A binder for this site must cover aromatic and aliphatic side chains while accommodating the arginines, glutamate and exposed backbone that lie among them. The surface, formed by helices, strands and loops, belongs to a pyridoxamine 5'-phosphate oxidase putative domain-containing protein from Paenibacillaceae, and the binder is a nanobody.

Target sequence: MQPYPDELLHFLQRSVPIFIHLAAARPGQIPFSCRGYGFRMESERDVCWIYILRSQWLRMNGAMGARGELAALLTSGIDNESYQLKGELTEYRTMTKEDREALEHQRRMTSIHTPNLVPLLNVSHADCLAVGFRLRAVYVQTPGPGAGSLMAERRLSD

Starting nanobody: QLQLVESGGGLVQPGGSLRLSCEASGFTISTYTVGWYRQAPGKQRELVAFILDDGSTGYADSVKGRFTISRDNAKNTVYLQMNSLRPEDTAIYYCAANNPKLGDPRTYWGKGTPVTVSS

This is the structural model for those sequences.
């Protein structure tokens, strides 16, 4: 498996609030989207984690195609640096200690940089579900001339 | 060997009830996320109910209020109680389990149990 793009890794390491939206759609179906409350990369297992409310999971899962296709939009809350991550569902579970730390990190970054938006993250980790996916493609979504361009694409044999 | 075995399917009239069982062997079901899935002919497999390792549950809108997932740890079994069955519930029902917290990335699937709702 190819390493993740350096630009994405540097973005995820910034001390900024990252706002997350998860979406899925099958051809001919109305799409579904919901908020994510944190993100974590588990590179050794090639899994990306997003935390959503448990109440949204069945609708999100039902909107996915046969391979569990999904998209996540990650946006910096201070300068709008943005990426779309496309991938395929691998697993879902309750939150681990590392997942809770990732969610709390986003609460902390929001309280420091965009405190008026803290209510958007007012969720209990007990009400959240960790959604695991394998990353297949990254697109730049930072506003500007490069928005929508493919940054990286990954194949199973790679 | 790690196995999931579904049972309890069959033919039932609309409005009837069935209780599906998913018995695990070779591992402890209570530490796993377990989902009940169904697949009607020519359709994509869909998740209809799940139970997490902390016992919390969720249901698809199409079955909410009619289906109940539960777990009996002593019997190492997850159940799906299906009430008020409709012809649209006709499908092969599968249980599946995964435990990513233990580092096993695999999802274990049963072979399925058929359910037919017809007058």
């Amino acid at each position: 498996m190819q390493p993740y793009p350096d630009e994405l890794l540097h973005f995820l390491q910034r001390s900024v609030p990252i706002f997350i939206h998860l979406a899925a759609a099958r051809p001919g179906q109305i799409p579904f989207s919901c908020r994510g409350y944190g993100f974590r990369m588990e590179s050794e297992r090639d899994v990306c984690w997003i935390y959503i409310l448990r109440s949204q999971w069945l609708r999100m899962n039902g909107a996915m195609g046969a391979r569990g296709e999904l998209a996540a939009l990650l946006t910096s809350g201070i300068d709008n640096e943005s990426y779309q991550l496309k991938g395929e569902l691998t697993e879902y579970r309750t939150m681990t200690k590392e997942d809770r730390e990732a969610l709390e990190h986003q609460r902390r970054m929001t309280s420091i940089h965009t405190p008026n938006l803290v209510p958007l993250l007012n969720v209990s980790h007990a009400d959240c579900l960790a959604v695991g996916f394998r990353l297949r493609a990254v697109y730049v979504q930072t506003p500007g001339p490069g928005a929508g361009s493919l940054m990286a694409e990954r194949r199973l044999s790679d | 060997q790690l196995q999931l075995v579904e049972s309890g399917g069959g033919l039932v009239q609309p409005g009837g009830s069935l209780r599906l069982s998913c018995e695990a062997s070779g591992f402890t079901i209570s530490t796993y996320t377990v989902g009940w899935y169904r697949q009607a002919p020519g359709k994509q497999r869909e998740l209809v109910a799940f139970i997490l390792d902390d016992g919390s549950t969720g249901y698809a809108d199409s079955v909410k209020g009619r289906f109940t997932i539960s777990r009996d740890n002593a019997k190492n079994t997850v159940y799906l109680q299906m009430n008020s069955l409709r012809p649209e519930d006709t499908a092969i029902y599968y249980c599946a389990a995964n435990n990513p917290k233990l580092g096993d990335p695999r999802t274990y699937w049963g072979k399925g149990t058929p359910v037919t709702v017809s007058s």

Nothing here has been assayed: all structures and effects on binding are a model's predictions. Numbering is sequential along each chain and follows no antibody scheme. Each variant edits the incumbent, the best nanobody so far, and is compared with it.

## Variant 1: Gly103Arg

Binder Gly103, in CDR3, has no lasting contact with the target. With Gly103Arg, predicted binding holds about steady, and the incumbent stays. The arginine finds no stable partner either, which may explain the indifference, although some contacts elsewhere lapse.

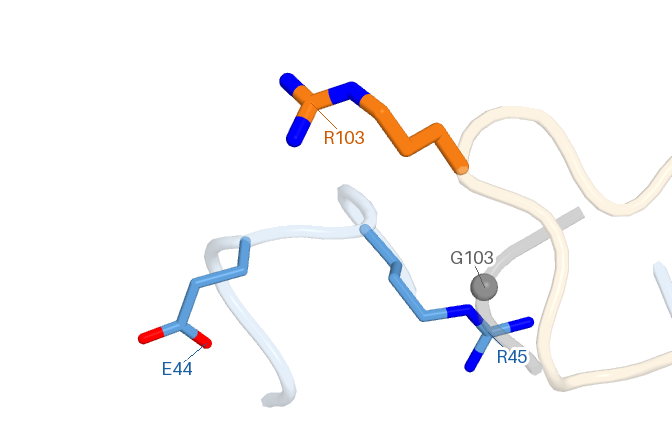
Gly103Arg near target Glu44 and Arg45, with the old binder laid onto the new pose (old residue gray, new orange, target blue). Only one of the repeated predictions is pictured each time, with dashes for its possible hydrogen bonds; the text goes by what most predictions agree on, which may be fewer bonds.

## Variant 2: Thr33Val + Ser56Gln

In CDR1, Thr33 rests against target Tyr92 and hydrogen-bonds to its backbone; in CDR2, Ser56 hydrogen-bonds to target Arg54. The prediction for this pair is weaker binding than the incumbent's. The valine trades the backbone bond for contact with target Arg93, the glutamine keeps the bond to Arg54, and framework contacts shift. Neither edit can be blamed separately.

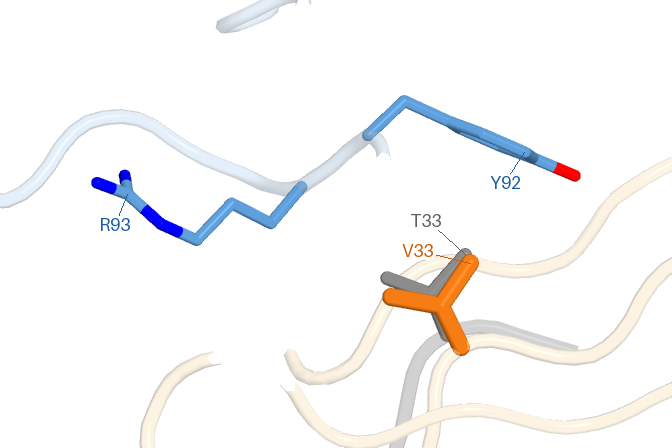
Thr33Val beside target Tyr92 and Arg93.

## Variant 3: Asp53Tyr

Asp53 of CDR2 lies against target Thr94 and hydrogen-bonds to it. With Asp53Tyr in place, the binder is predicted to underperform the incumbent. The tyrosine only grazes target Arg93 and Thr94, so a polar contact seems to be surrendered for little packing in return.

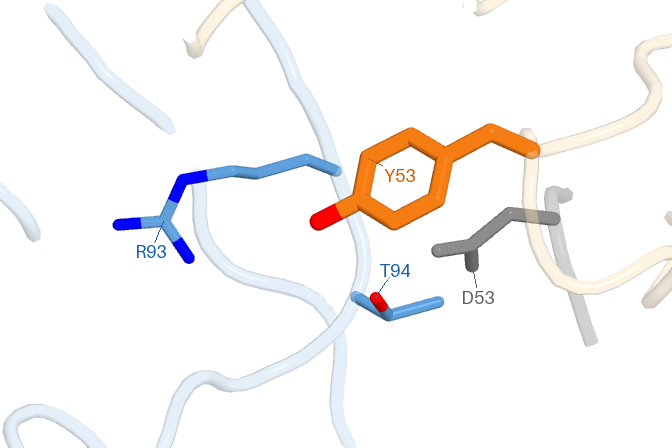
Asp53Tyr beside target Arg93 and Thr94.

## Variant 4: Pro100Glu

Pro100 of CDR3 sits against target Trp49 and Arg93. Were the binder to take on Pro100Glu, the expected result would be a large loss of binding. No reliable bound arrangement emerges. Despite the arginines nearby, glutamate may be too long here, or too close to target Glu91.

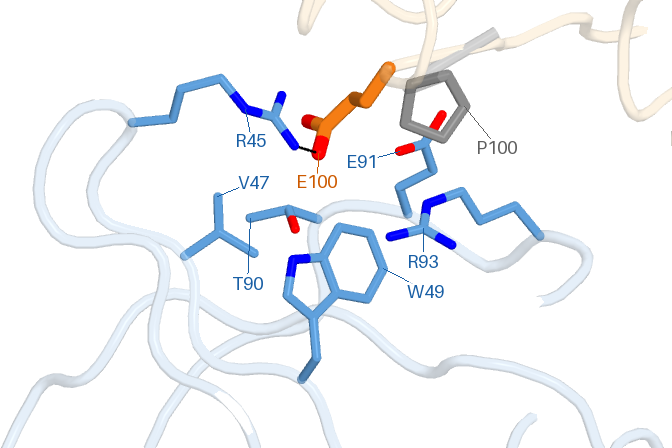
Pro100Glu among target Arg45, Trp49, Glu91 and Arg93.

## Variant 5: Leu52Trp

Leu52 of CDR2 nestles among target Arg54, Tyr92, Thr94 and Leu129. With Leu52Trp, predicted binding weakens sharply. The model cannot place the binder with confidence, plausibly because an indole ring overfills a space that suits leucine.

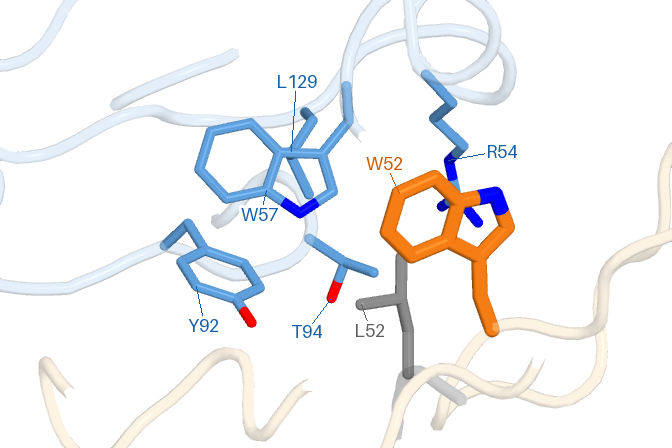
Leu52Trp among target Arg54, Tyr92, Thr94 and Leu129.

## Variant 6: Pro100Ser + Gly103Arg

Binder Pro100 touches target Trp49 and Arg93, while binder Gly103 has no regular partner. The computed verdict on this pair is improved binding, and both edits enter the incumbent.

The serine keeps the Trp49 contact, hydrogen-bonds to Arg93, and engages target Glu91 through packing and a backbone hydrogen bond. Gly103Arg changes little alone and still lacks a partner, so the serine probably earns the credit. Unlike proline, it offers a hydroxyl and a backbone NH to this polar patch.

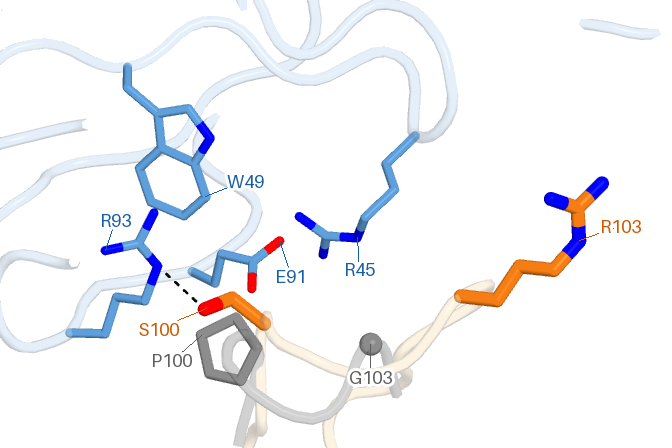
Pro100Ser + Gly103Arg with target Arg45, Trp49, Glu91 and Arg93.

## Variant 7: Asp54Trp

Asp54 of CDR2 forms a salt bridge with target Arg54 and leans on target Thr94. Carrying Asp54Trp, the binder is predicted to fall far below the incumbent. Its placement is uncertain, but losing the charge pair and adding bulk are both likely costs.

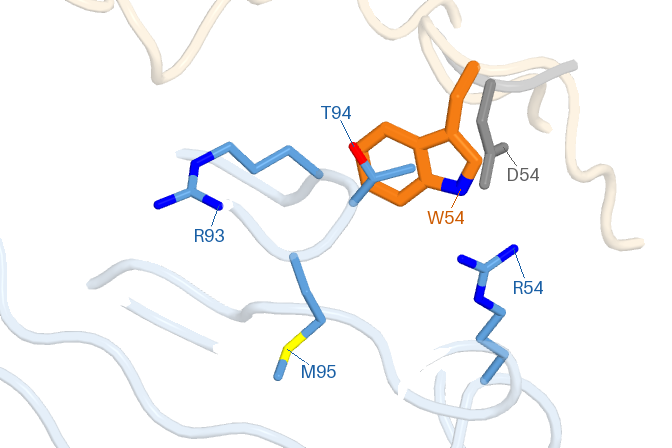
Asp54Trp, overlaid on the earlier pose, near target Arg54 and Thr94.

## Variant 8: Leu52Gln

Binder Leu52 now contacts target Tyr92, Thr94 and Leu129. Adopting Leu52Gln would bring a steep drop in predicted binding. No convincing complex results. Glutamine is close to leucine in size, which suggests that this position needs nonpolar character as well as fit.

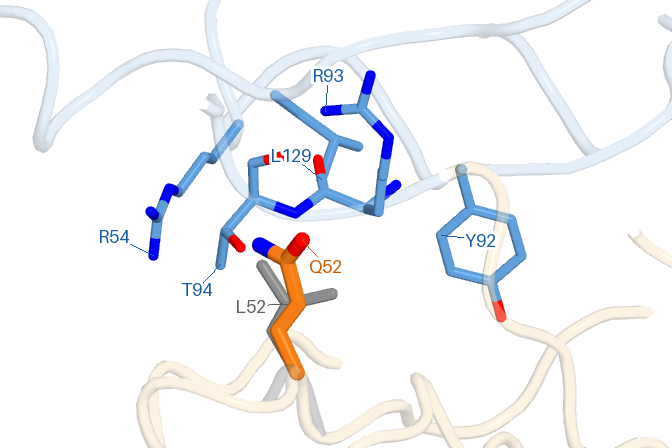
Leu52Gln, overlaid on the earlier pose, among target Tyr92, Thr94 and Leu129.

## Variant 9: Asn98Tyr + Ser100Thr

Both CDR3 residues touch target Glu91; the serine also hydrogen-bonds to it and to target Arg93, and meets target Trp49. With these edits, modelled binding weakens. The tyrosine adds contact with target Tyr92, but the threonine loses the serine's hydrogen bonds and Trp49 contact, and binder Asp54 loses its salt bridge. Those losses may outweigh the new packing, whichever edit causes them.

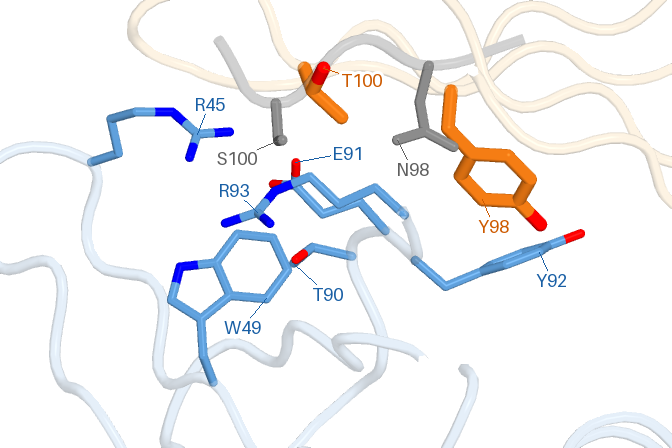
Asn98Tyr + Ser100Thr with target Trp49, Glu91, Tyr92 and Arg93.

## Variant 10: Asp54Lys + Asn98Asp

Binder Asp54 pairs with target Arg54, and binder Asn98 lies against target Glu91. The prediction for these edits is much weaker binding than the incumbent's. There is no dependable structure to inspect, but each edit would put like charges together, so either could be responsible.

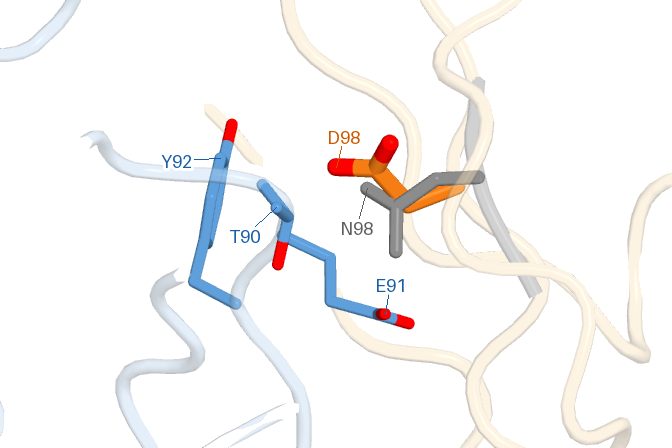
Asn98Asp, overlaid on the earlier pose, near target Thr90, Glu91 and Tyr92.

## Variant 11: Thr33Val

Binder Thr33 still touches target Tyr92 and bonds to its backbone. With Thr33Val in place, the binder is predicted to outperform the incumbent, and replaces it.

Valine has threonine's shape with a methyl for the hydroxyl, and it contacts both Tyr92 and Arg93 of the target. Nonpolar packing seems worth more here than the hydrogen bond. This casts suspicion on Ser56Gln in variant 2, although CDR3 also differs between the two cases.

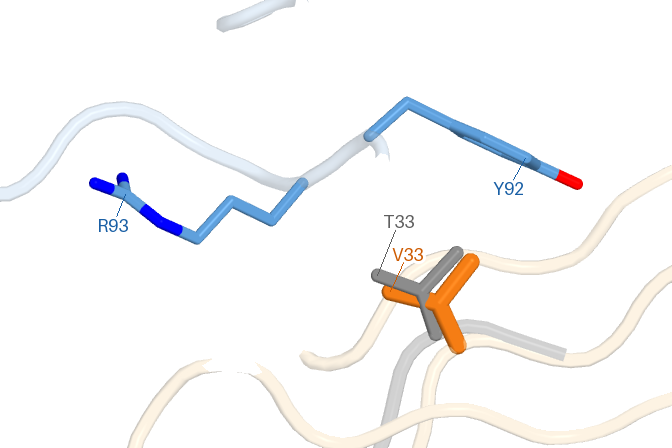
Thr33Val against target Tyr92 and Arg93.

## Variant 12: Leu52Trp + Tyr59Asn

In CDR2, Leu52 contacts target Arg54, Tyr92, Thr94 and Leu129, while Tyr59 just brushes target Leu58. Were the binder to take on both edits, a large loss of binding would be expected. The pose is unresolved. Leu52Trp is costly alone and could account for this, so we learn little about Tyr59Asn.

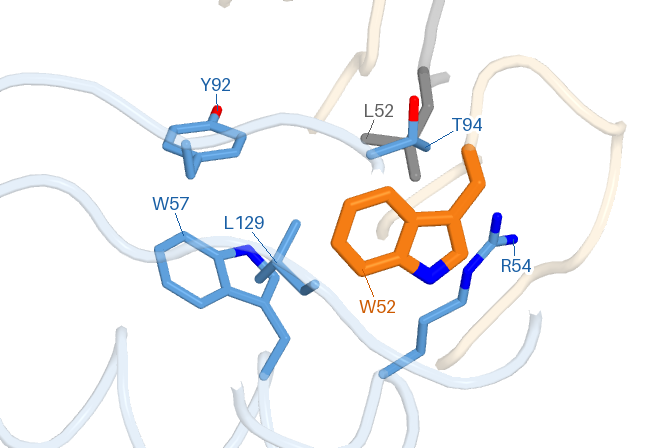
Leu52Trp with target Arg54, Trp57, Tyr92, Thr94 and Leu129.

## Variant 13: Asn98Phe + Leu102Glu

In the incumbent's CDR3, Asn98 only skims target Glu91, as Leu102 does target Arg45. With these edits, predicted binding weakens greatly. No trustworthy pose is available, so contacts cannot explain the loss or separate the edits.

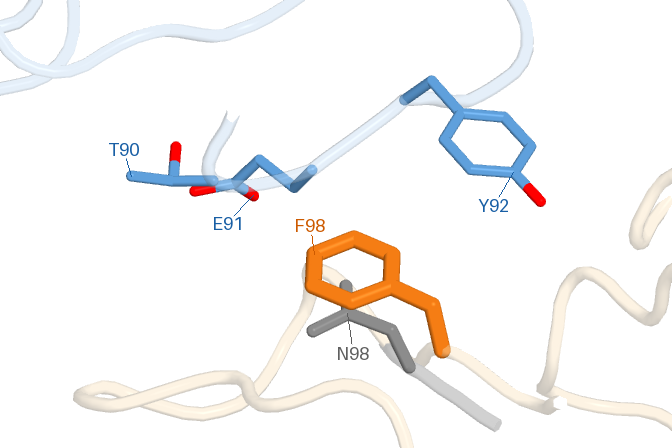
Asn98Phe near target Thr90, Glu91 and Tyr92.

## Variant 14: Asp53Asn

Binder Asp53 hydrogen-bonds to target Thr94. For Asp53Asn, computed binding is weaker than the incumbent's. The bond survives, though binder Pro105 loses contact with target Arg45. Local contacts do not explain the result; negative charge may help on this arginine-rich surface, which would also fit Asp53Tyr.

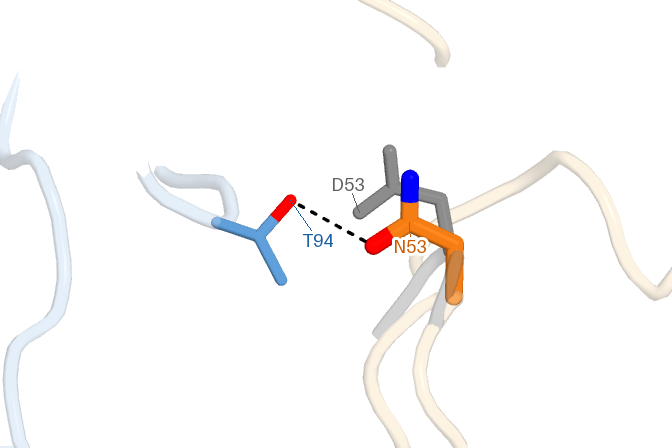
Asp53Asn beside target Thr94.

## Variant 15: Tyr32Trp

Tyr32 of CDR1 makes no persistent target contact. With Tyr32Trp in place, the binder is predicted to outperform the incumbent by a wide margin, and the edit is carried forward.

The tryptophan makes no steady contact either. Elsewhere, binder Asp53 gains packing with target Thr94 and a hydrogen bond to its backbone, and binder Asn98 takes over from Ser100 against target Glu91. The larger ring may brace the neighbouring loops, but that mechanism is an inference.

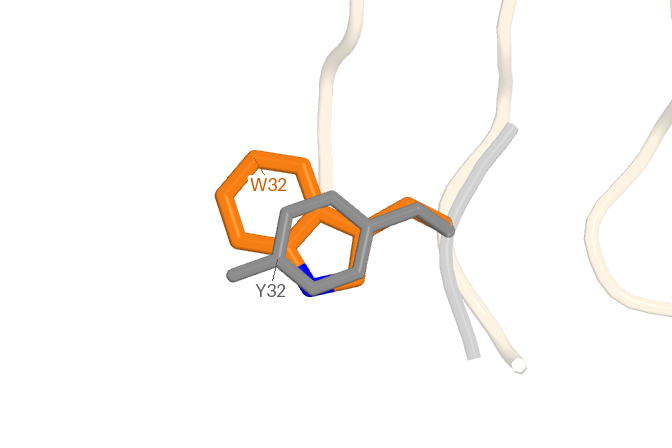
Tyr32Trp, with no target residue close enough to draw.

## Variant 16: Gly35Ala + Leu52Lys

Gly35 of CDR1 scarcely reaches target Tyr92, while binder Leu52 presses against target Arg54, Tyr92 and Thr94. Taking on both edits would mean a severe predicted loss of binding. The model settles on no clear pose. A lysine beside Arg54 is the likelier culprit, given the other replacements of this leucine, but the alanine is untested alone.

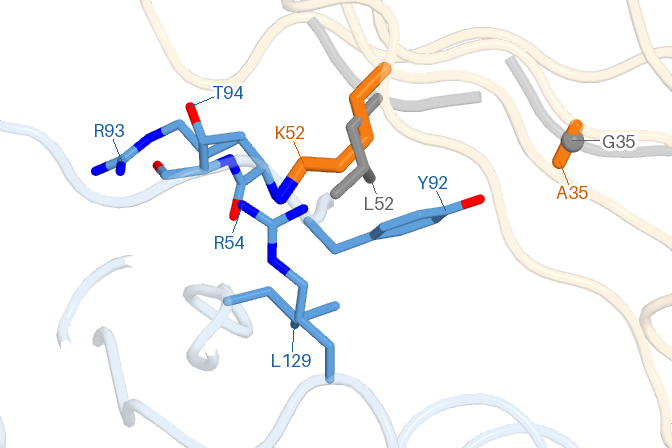
Gly35Ala + Leu52Lys, overlaid on the earlier pose, near target Arg54, Tyr92 and Thr94.

## Variant 17: Ser100Val

Binder Ser100 now touches target Trp49 and Arg93, hydrogen-bonds to the latter, and makes a backbone hydrogen bond with target Arg45. With Ser100Val, predicted binding weakens sharply. The valine lies against target Glu91 and Arg93 but loses the hydrogen bonds and the Trp49 contact. As with threonine in variant 9, branching near the backbone may fit poorly.

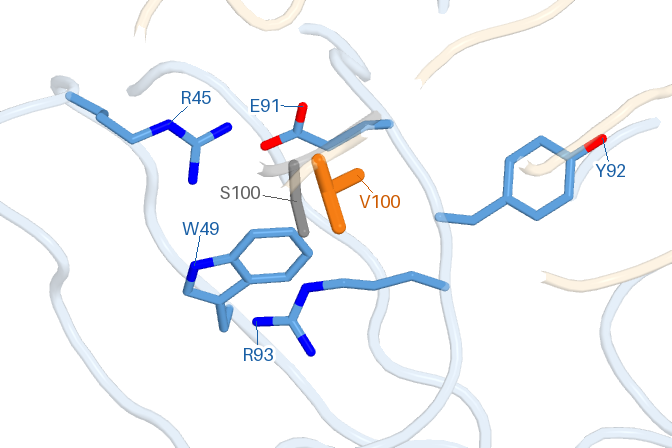
Ser100Val among target Arg45, Trp49, Glu91 and Arg93.

## What the predictions favor

The best design overall carries Tyr32Trp + Thr33Val + Pro100Ser + Gly103Arg. It is predicted to bind far better than the start, through a confidently modelled interface.

Final nanobody: QLQLVESGGGLVQPGGSLRLSCEASGFTISTWVVGWYRQAPGKQRELVAFILDDGSTGYADSVKGRFTISRDNAKNTVYLQMNSLRPEDTAIYYCAANNSKLRDPRTYWGKGTPVTVSS

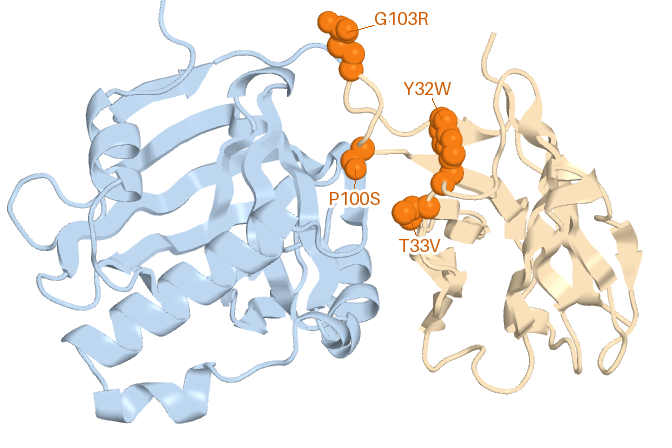
The final complex, with the target pale blue, the binder pale orange and side chains that differ from the start as orange spheres.

The predictions favor a nonpolar core around target Tyr92, supplied by binder Val33, Phe50 and Leu52, with binder Leu47 and Phe50 covering target Trp57 and Leu58. Binder positions 47 and 50 are never varied, so their role rests on modelled contacts alone. At binder position 32, tryptophan is favored over tyrosine, apparently for an indirect reason.

Around the core, short polar side chains fare best. Binder Asp53 bonds to target Thr94, binder Asp54 and Ser56 hold target Arg54, binder Asn98 meets target Glu91 and Tyr92, and binder Ser100 fits against target Trp49 and Arg93. Binder position 103 accepts glycine or arginine.

The predictions argue against bulky, polar or charged replacements for binder Leu52, against giving up the aspartates at 53 and 54, and against long or branched residues at 100. Replacements for binder Asn98 also fare poorly, though always in company with another edit.